Target, the citrate lyase gamma chain from Gammaproteobacteria: MKICESAVAGTLESSDLFVEVEPSETFSLWVSSSATQFRDAIEQHVRRELDKLNVTDGQWRVTDSGALDCIITARLQAAALRGANQQALPWEKFV

Starting minibinder: DRKAEARYQQAVKLSEELVSQGKPKGFLLFGWATVFLDDFRAGKITFEEYDRKMEELEEAFRQ

A model of the two together, with the target as the first chain:
């Protein structure tokens, strides 16, 4: 899917993940975490999810405040679908 | 409000049932239920839209 509009998902609150994306032909990903030792694992998780969604564009910023893996996944999926202006959820790809 | 919270707790219960059955997709159900509740509380969707999205979510994961 293509990122065609700015989108956000989540919050900066404890135990949450804040995801921001801006439309761009050039892909970039910036990840920070309150637990710096988990930053690389979170980045790999984010890249895996974007690959599953066939997202290859946009300027992505992800700020982790201790999110569970399932919250990371859902927030990232939500941000991608919002950025692509997509209302239908492809549950068969997620389940 | 109380209705929105009650609907959320119903989804959480299904999430917990799926996990207890050894079905890790229950974790993702919880994540998306949280997304929809947040959208409702932020005023992005109406209660009717929230309720419909929660029903569709549960149906998709119940299989």
């Amino acid at each position: 899917m293509k990122i065609c509009e700015s989108a956000v998902a989540g919050t900066l609150e404890s135990s949450d993940l804040f995801v921001e994306v801006e439309p761009s032909e050039t892909f970039s990903l910036w990840v920070s975490s309150s637990a710096t030792q988990f930053r690389d694992a979170i980045e790999q998780h984010v890249r895996r999810e974007l690959d599953k969604l066939n997202v290859t564009d946009g300027q992505w910023r992800v700020t982790d405040s201790g999110a569970l893996d399932c919250i990371i996944t859902a927030r990232l999926q939500a941000a991608a679908l919002r950025g692509a202006n997509q209302q239908a959820l492809p549950w068969e790809k997620f389940v | 409000d109380r209705k929105a919270e009650a609907r959320y707790q119903q989804a959480v219960k299904l999430s917990e049932e799926l996990v207890s059955q050894g079905k890790p997709k229950g974790f993702l159900l919880f994540g998306w239920a949280t997304v929809f509740l947040d959208d409702f509380r932020a005023g992005k969707i109406t209660f009717e839209e929230y309720d419909r999205k929660m029903e569709e979510l549960e149906e998709a994961f119940r299989q």

Every structure and binding outcome here comes from a computed prediction of the interface, not from a measurement.

## R2K+W32Y

Binder R2, in helix 1, has no lasting contact with the target. Binder W32, in helix 2, lies against target A74, Q77, A78, L81, L89 and W91 and hydrogen-bonds to Q77. Predicted binding strength for this variant seems far lower than for the starting sequence, which remains the parent.

No reliable bound arrangement emerges. The likely cause is W32Y, since tyrosine's smaller ring cannot cover the same broad, mostly nonpolar surface.

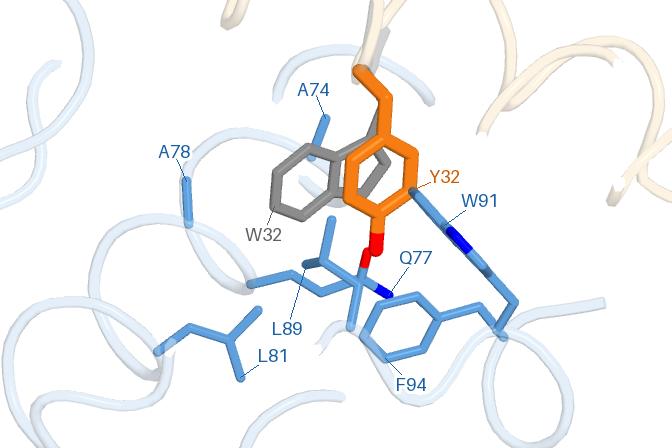
W32Y laid onto the parent's pose near target A74, Q77, L81 and W91, with the old side chain gray, the new one orange and target residues blue. These views use one predicted model apiece and draw its polar contacts as dashes; some don't hold up in repeat predictions, and the text doesn't count them.

## K25M+T34S

In binder helix 2, K25 grazes target V95 and T34 grazes target I71 and R75. When binding is modelled, the result is a loss relative to the parent sequence.

M25 has no persistent contact, while S34 keeps threonine's faint ones. Removing a positive charge near the target's C-terminus may matter, but the contacts explain little.

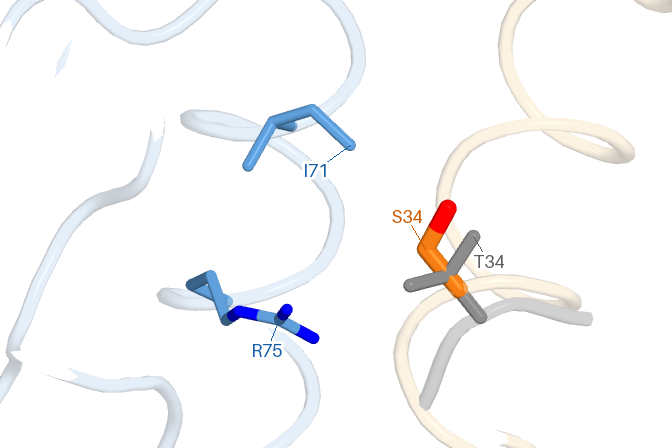
T34S beside target I71 and R75.

## F30K+T46S

Binder F30, in helix 2, rests on target C70, while loop residue T46 has no regular target partner. Our model estimates that F30K+T46S diminishes binding.

Neither new residue holds a contact. Trading an aromatic ring for a charged chain probably costs some nonpolar cover over target C70.

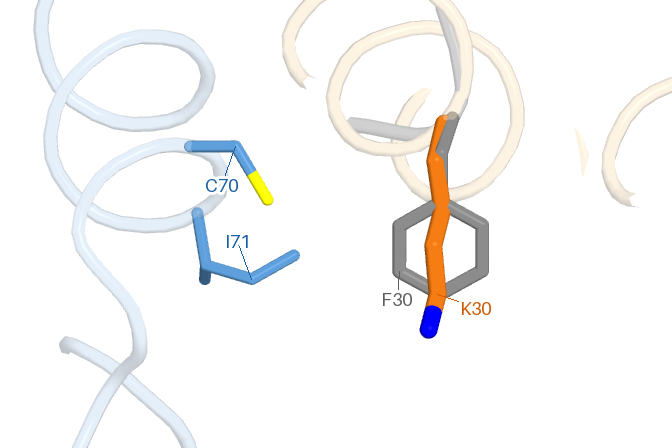
F30K beside target C70 and I71.

## L28V+V35Y+A60I

In binder helix 2, L28 contacts target T73 and F94, and V35 contacts target A74. A60, in helix 3, meets target W91. Of the parent sequence and this variant, the better predicted binder is the parent, by far.

The model cannot place the variant with confidence. Tyrosine and isoleucine may crowd the interface while valine leaves a gap, but their effects cannot be separated.

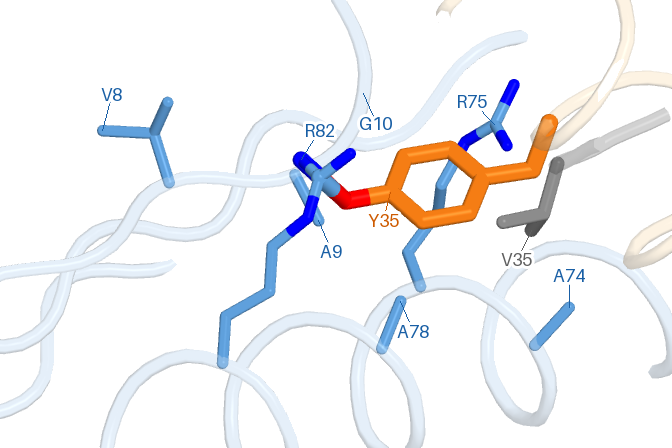
V35Y among target V8, A9, G10, A74, R75, A78 and R82.

## F27N+T34K+T46S

In binder helix 2, F27 lies against target C70 and T34 skims target I71 and R75; T46 is in a loop off the interface. As for these mutations, the variant is predicted to bind about as well as the parent sequence, which is kept.

N27 still meets target C70, so a ring seems optional there, and S46 remains unengaged. K34 brings a like charge near target R75, a cost perhaps offset by a new hydrogen bond from binder K25 to the backbone of target V95.

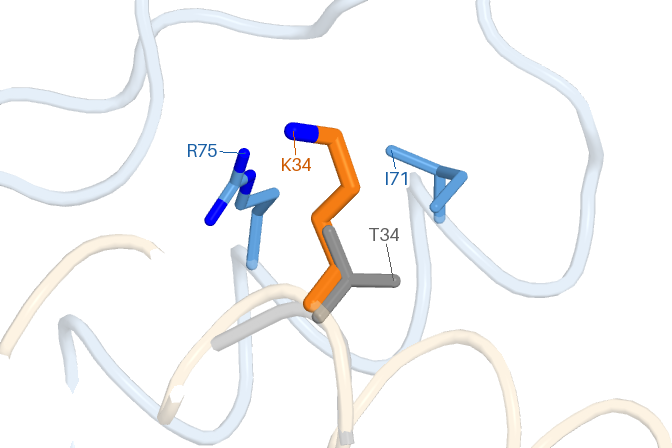
T34K beside target I71 and R75.

## L28N+G31M+Q63T

In binder helix 2, L28 rests on target T73 and F94, and G31 just reaches target C70, I71 and A74. The binder's last residue, Q63, has no stable contact. Computed binding strength for this variant seems far lower than for the parent sequence.

The complex is no longer well defined. Asparagine puts a polar amide in a largely nonpolar site, and methionine probably needs more room than glycine leaves.

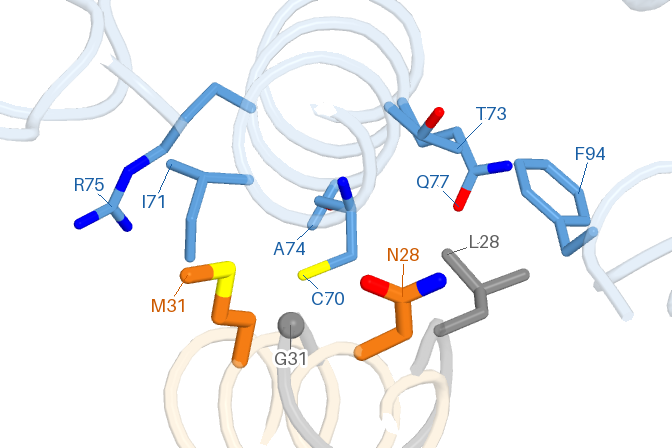
L28N and G31M near target C70, I71, T73, A74 and F94.

## Y8F+G31A+T34V

Binder Y8, in helix 1, does not engage the target. In helix 2, G31 brushes target C70, I71 and A74, and T34 brushes target I71 and R75. Modelling the binding gives a gain over the parent sequence, and this variant becomes the parent.

A31 now sits against target C70 and I71, V34 only grazes target R75, and F8 stays uninvolved. Binder V35 loses its packing with target A74, as does F36 with target L89 and W91. Alanine plausibly fills a small gap and steadies the helix, though the other mutations may contribute.

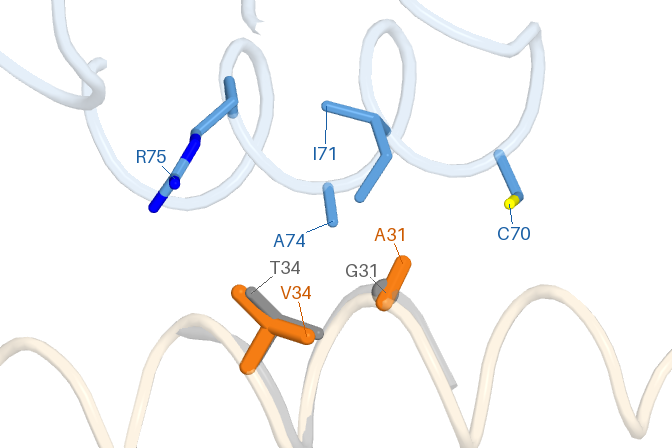
G31A and T34V beside target C70, I71, A74 and R75.

## K25L+F36M

In helix 2 of the new parent, K25 leans on target V95 and F36 lightly touches target W91. Our model estimates that K25L+F36M greatly diminishes binding.

L25 and M36 make much the same contacts as the residues they replace, so the contacts leave this large loss unexplained.

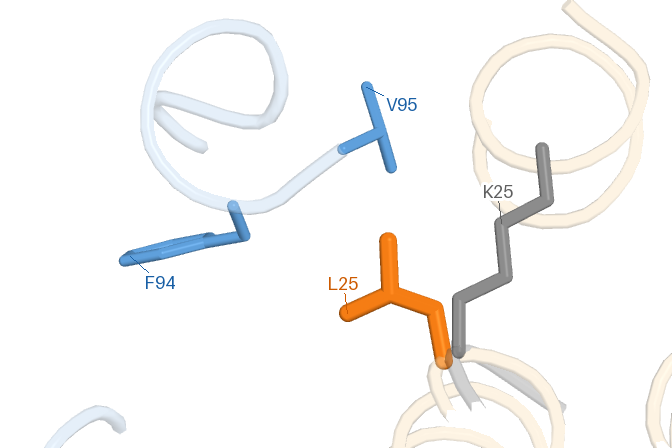
K25L beside target F94 and V95.

## D39W+L57V

Binder D39, in helix 2, forms a salt bridge with target R82, and L57, in helix 3, presses against target W91. Of the two sequences, the parent is predicted to be much the better binder.

W39 only skims target A78, L81 and R82. V57 still meets target W91, and binder V35 picks up target A78. Losing the charge pair is the likeliest cost, although valine also suits a helix less well than leucine.

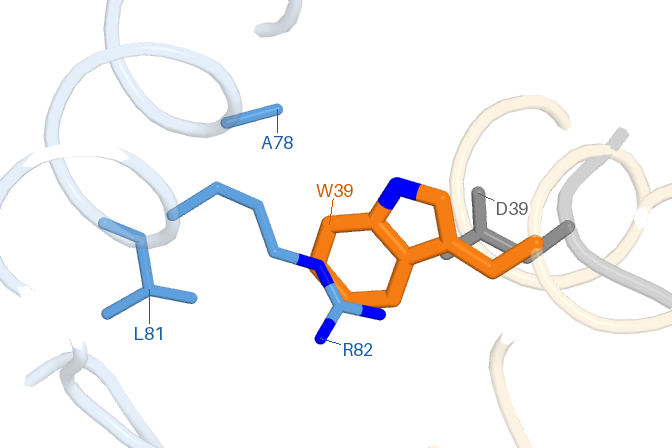
D39W beside target A78, L81 and R82.

## F27Y+A31G+E56N

In binder helix 2, F27 contacts target C70 and A31 contacts target C70 and I71. E56, in helix 3, has no consistent target partner. With these mutations, the binder is expected to hold the target more loosely than the parent sequence does.

Y27 and G31 make only glancing contacts. Binder F30, V34 and V35 settle against target C70, I71 and A74, respectively, apparently without compensating. This fits a useful role for the methyl group of A31 but does not isolate it.

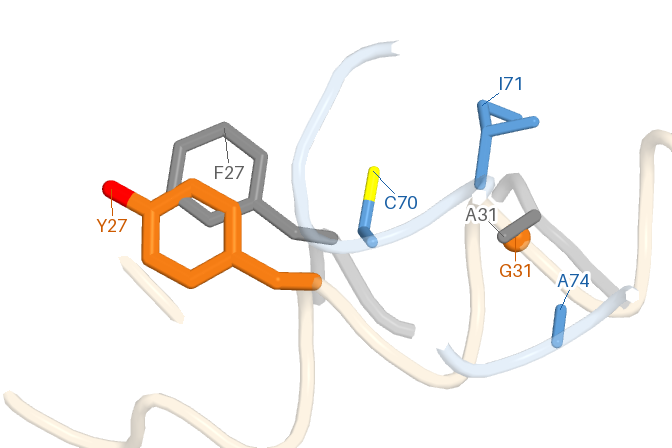
A31G and F27Y beside target C70, I71 and A74.

## L28F+F61Y

Binder L28, in helix 2, sits against target T73, and F61, in helix 3, against target W91 and V95. Modelled binding strength for this variant seems far below that of the parent sequence.

No dependable complex is predicted. A rigid ring may not fit leucine's space, and tyrosine's hydroxyl may be costly to bury among nonpolar side chains.

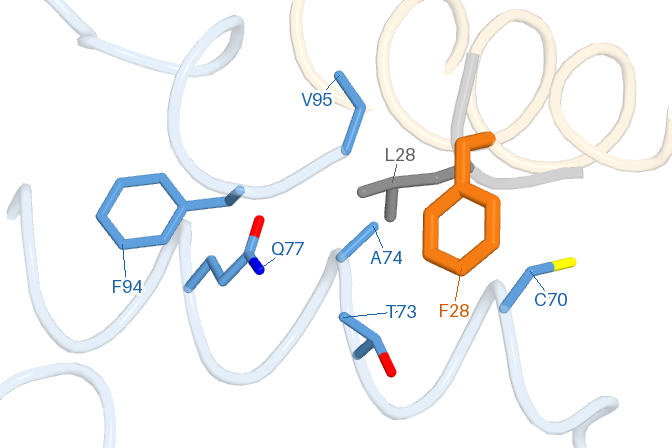
L28F among target C70, T73, A74, Q77, F94 and V95.

## L28I+A60L

Binder L28 meets target T73 from helix 2, and A60 meets target W91 from helix 3. When binding is computed, the result is a large loss relative to the parent sequence.

I28 only grazes target C70 and T73. L60 keeps the contact with target W91, but binder F61 loses it. Isoleucine's branching near the backbone may fit poorly, and the larger residue at 60 may push its neighbour off the tryptophan.

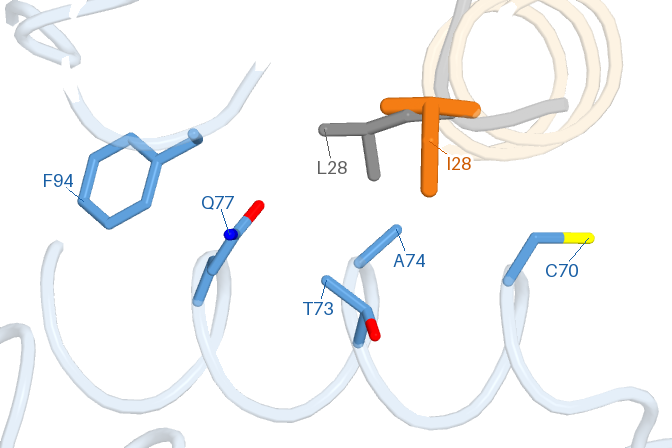
L28I among target C70, T73, A74, Q77 and F94.

## L28P+L57K

Binder L28, in helix 2, contacts target T73, while L57, in helix 3, lies on target W91. Our model estimates that L28P+L57K sharply diminishes binding.

The variant finds no convincing position on the target. Proline probably distorts helix 2, and lysine brings a charge to a hydrophobic contact; either could be enough.

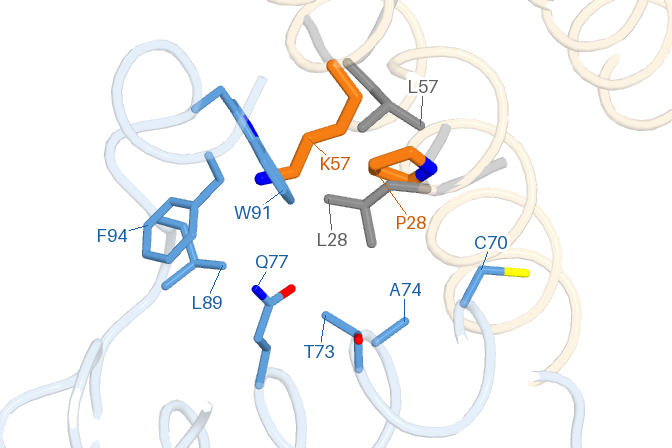
L28P and L57K laid onto the parent's pose near target T73, L89, W91 and F94.

## L29A+F40Y

Binder L29 and F40 are both in helix 2, and neither keeps a contact with the target. Of the parent sequence and this variant, the better predicted binder is the variant, which becomes the parent.

A29 and Y40 do not engage the target either. However, binder L28 gains packing with target A74 and F94, and binder W32 with target F94, while K25 loses its packing with target V95. The effect looks indirect, perhaps a small shift in how helix 2 sits.

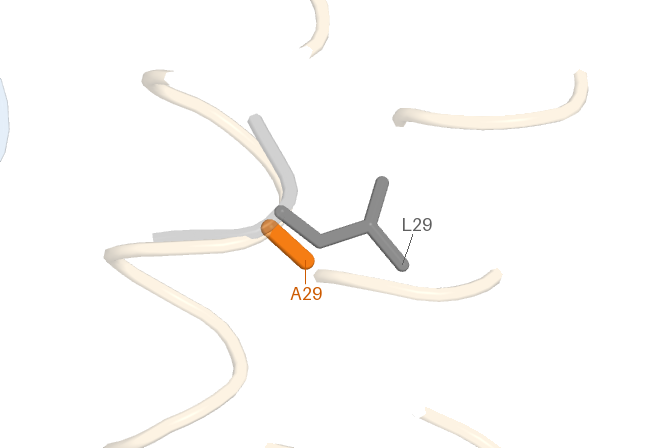
L29A, with no target residue close enough to be drawn.

## A31I+F61M

Binder A31, in helix 2, fits against target C70 and I71, and F61, in helix 3, covers target W91 and V95. Predicted binding strength for this variant seems far lower than for the parent sequence.

Its placement on the target is uncertain. Like methionine earlier, isoleucine probably overfills position 31, and losing the ring at 61 may add to the damage.

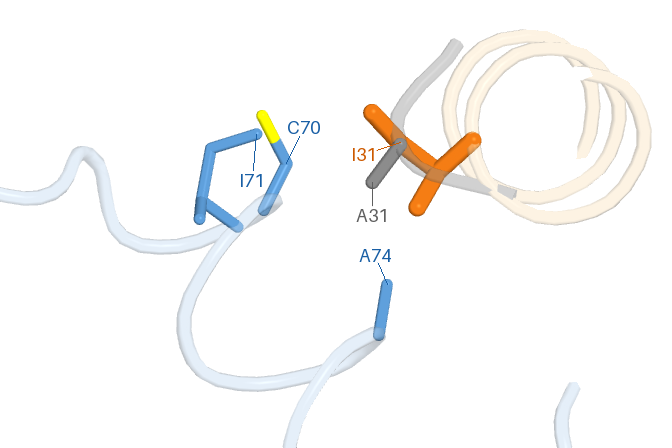
A31I beside target C70, I71 and A74.

## D38Q+A60L

Binder D38, in helix 2, forms a salt bridge with target R75 while lying near the like charge of target D16. A60, in helix 3, touches target W91. The binding prediction shows a large loss relative to the parent sequence.

No trustworthy bound structure results. Glutamine would ease the repulsion but give up the salt bridge. A60L has already appeared in a much poorer variant, so the loss cannot be assigned to D38Q alone.

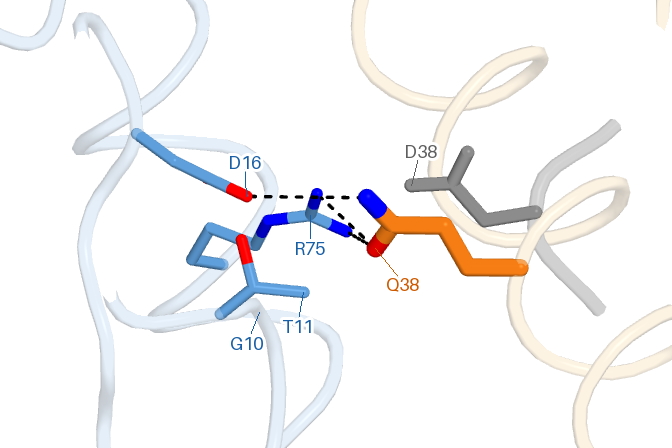
D38Q beside target G10, T11, D16 and R75.

## R2P+K53L

Binder R2, in helix 1, is off the interface, and K53, in helix 3, brushes target Q87 and L89. With R2P+K53L, the binder is predicted to hold the target more tightly than the parent sequence does, and both mutations are kept.

P2 remains unengaged, and L53 lightly touches target L89 and W91. Binder E56 now lies against target W91 and hydrogen-bonds to it. Leucine may suit this nonpolar patch better than lysine and let helix 3 settle, though a contribution from proline cannot be excluded.

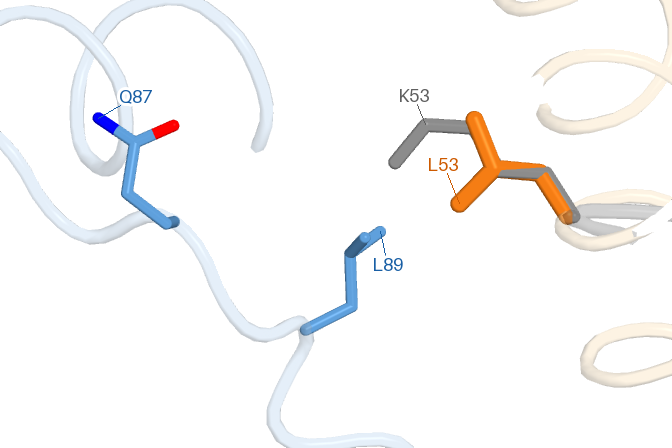
K53L beside target Q87 and L89.

## The resulting design

The best design carries Y8F+G31A+T34V, L29A+F40Y and R2P+K53L. It is predicted to bind far better than the starting sequence, and its interface is modelled with confidence.

Final sequence: DPKAEARFQQAVKLSEELVSQGKPKGFLAFAWAVVFLDDYRAGKITFEEYDRLMEELEEAFRQ

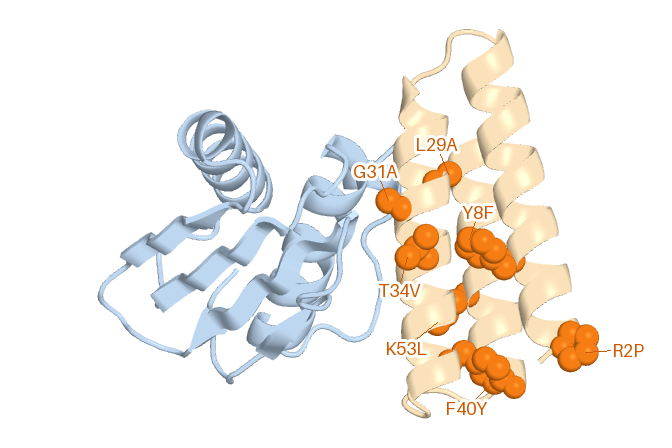
The whole final complex, with the target pale blue, the binder pale orange and the side chains that differ from the start as orange spheres.

## What this target wants

The predictions favor a closely fitted nonpolar face built from binder helices 2 and 3. Because every variant combines mutations, the preferences at single positions are inferences.

In helix 2, they favor tryptophan at 32, spanning target A74, A78, L81, L89, W91 and F94 and hydrogen-bonding to Q77. Leucine at 28 fits against target T73, A74 and F94, and every variant replacing it fares far worse. Alanine at 31 appears to be the size that suits target C70 and I71. Binder F27 also covers target C70, but seems more tolerant of change.

Target W91 is surrounded by binder F36, L57, A60 and F61, with E56 supplying a hydrogen bond and L53 nearby. Here the predictions favor keeping the phenylalanines and leucines, with a small residue at 60. They also favor acidic residues at binder 38 and 39, paired with target R75 and R82.

The changes they argue against are bulk at binder 31 or 60, a smaller ring at 32, a different shape at 28, lysine at the nonpolar positions 30 and 57, and the loss of either salt bridge.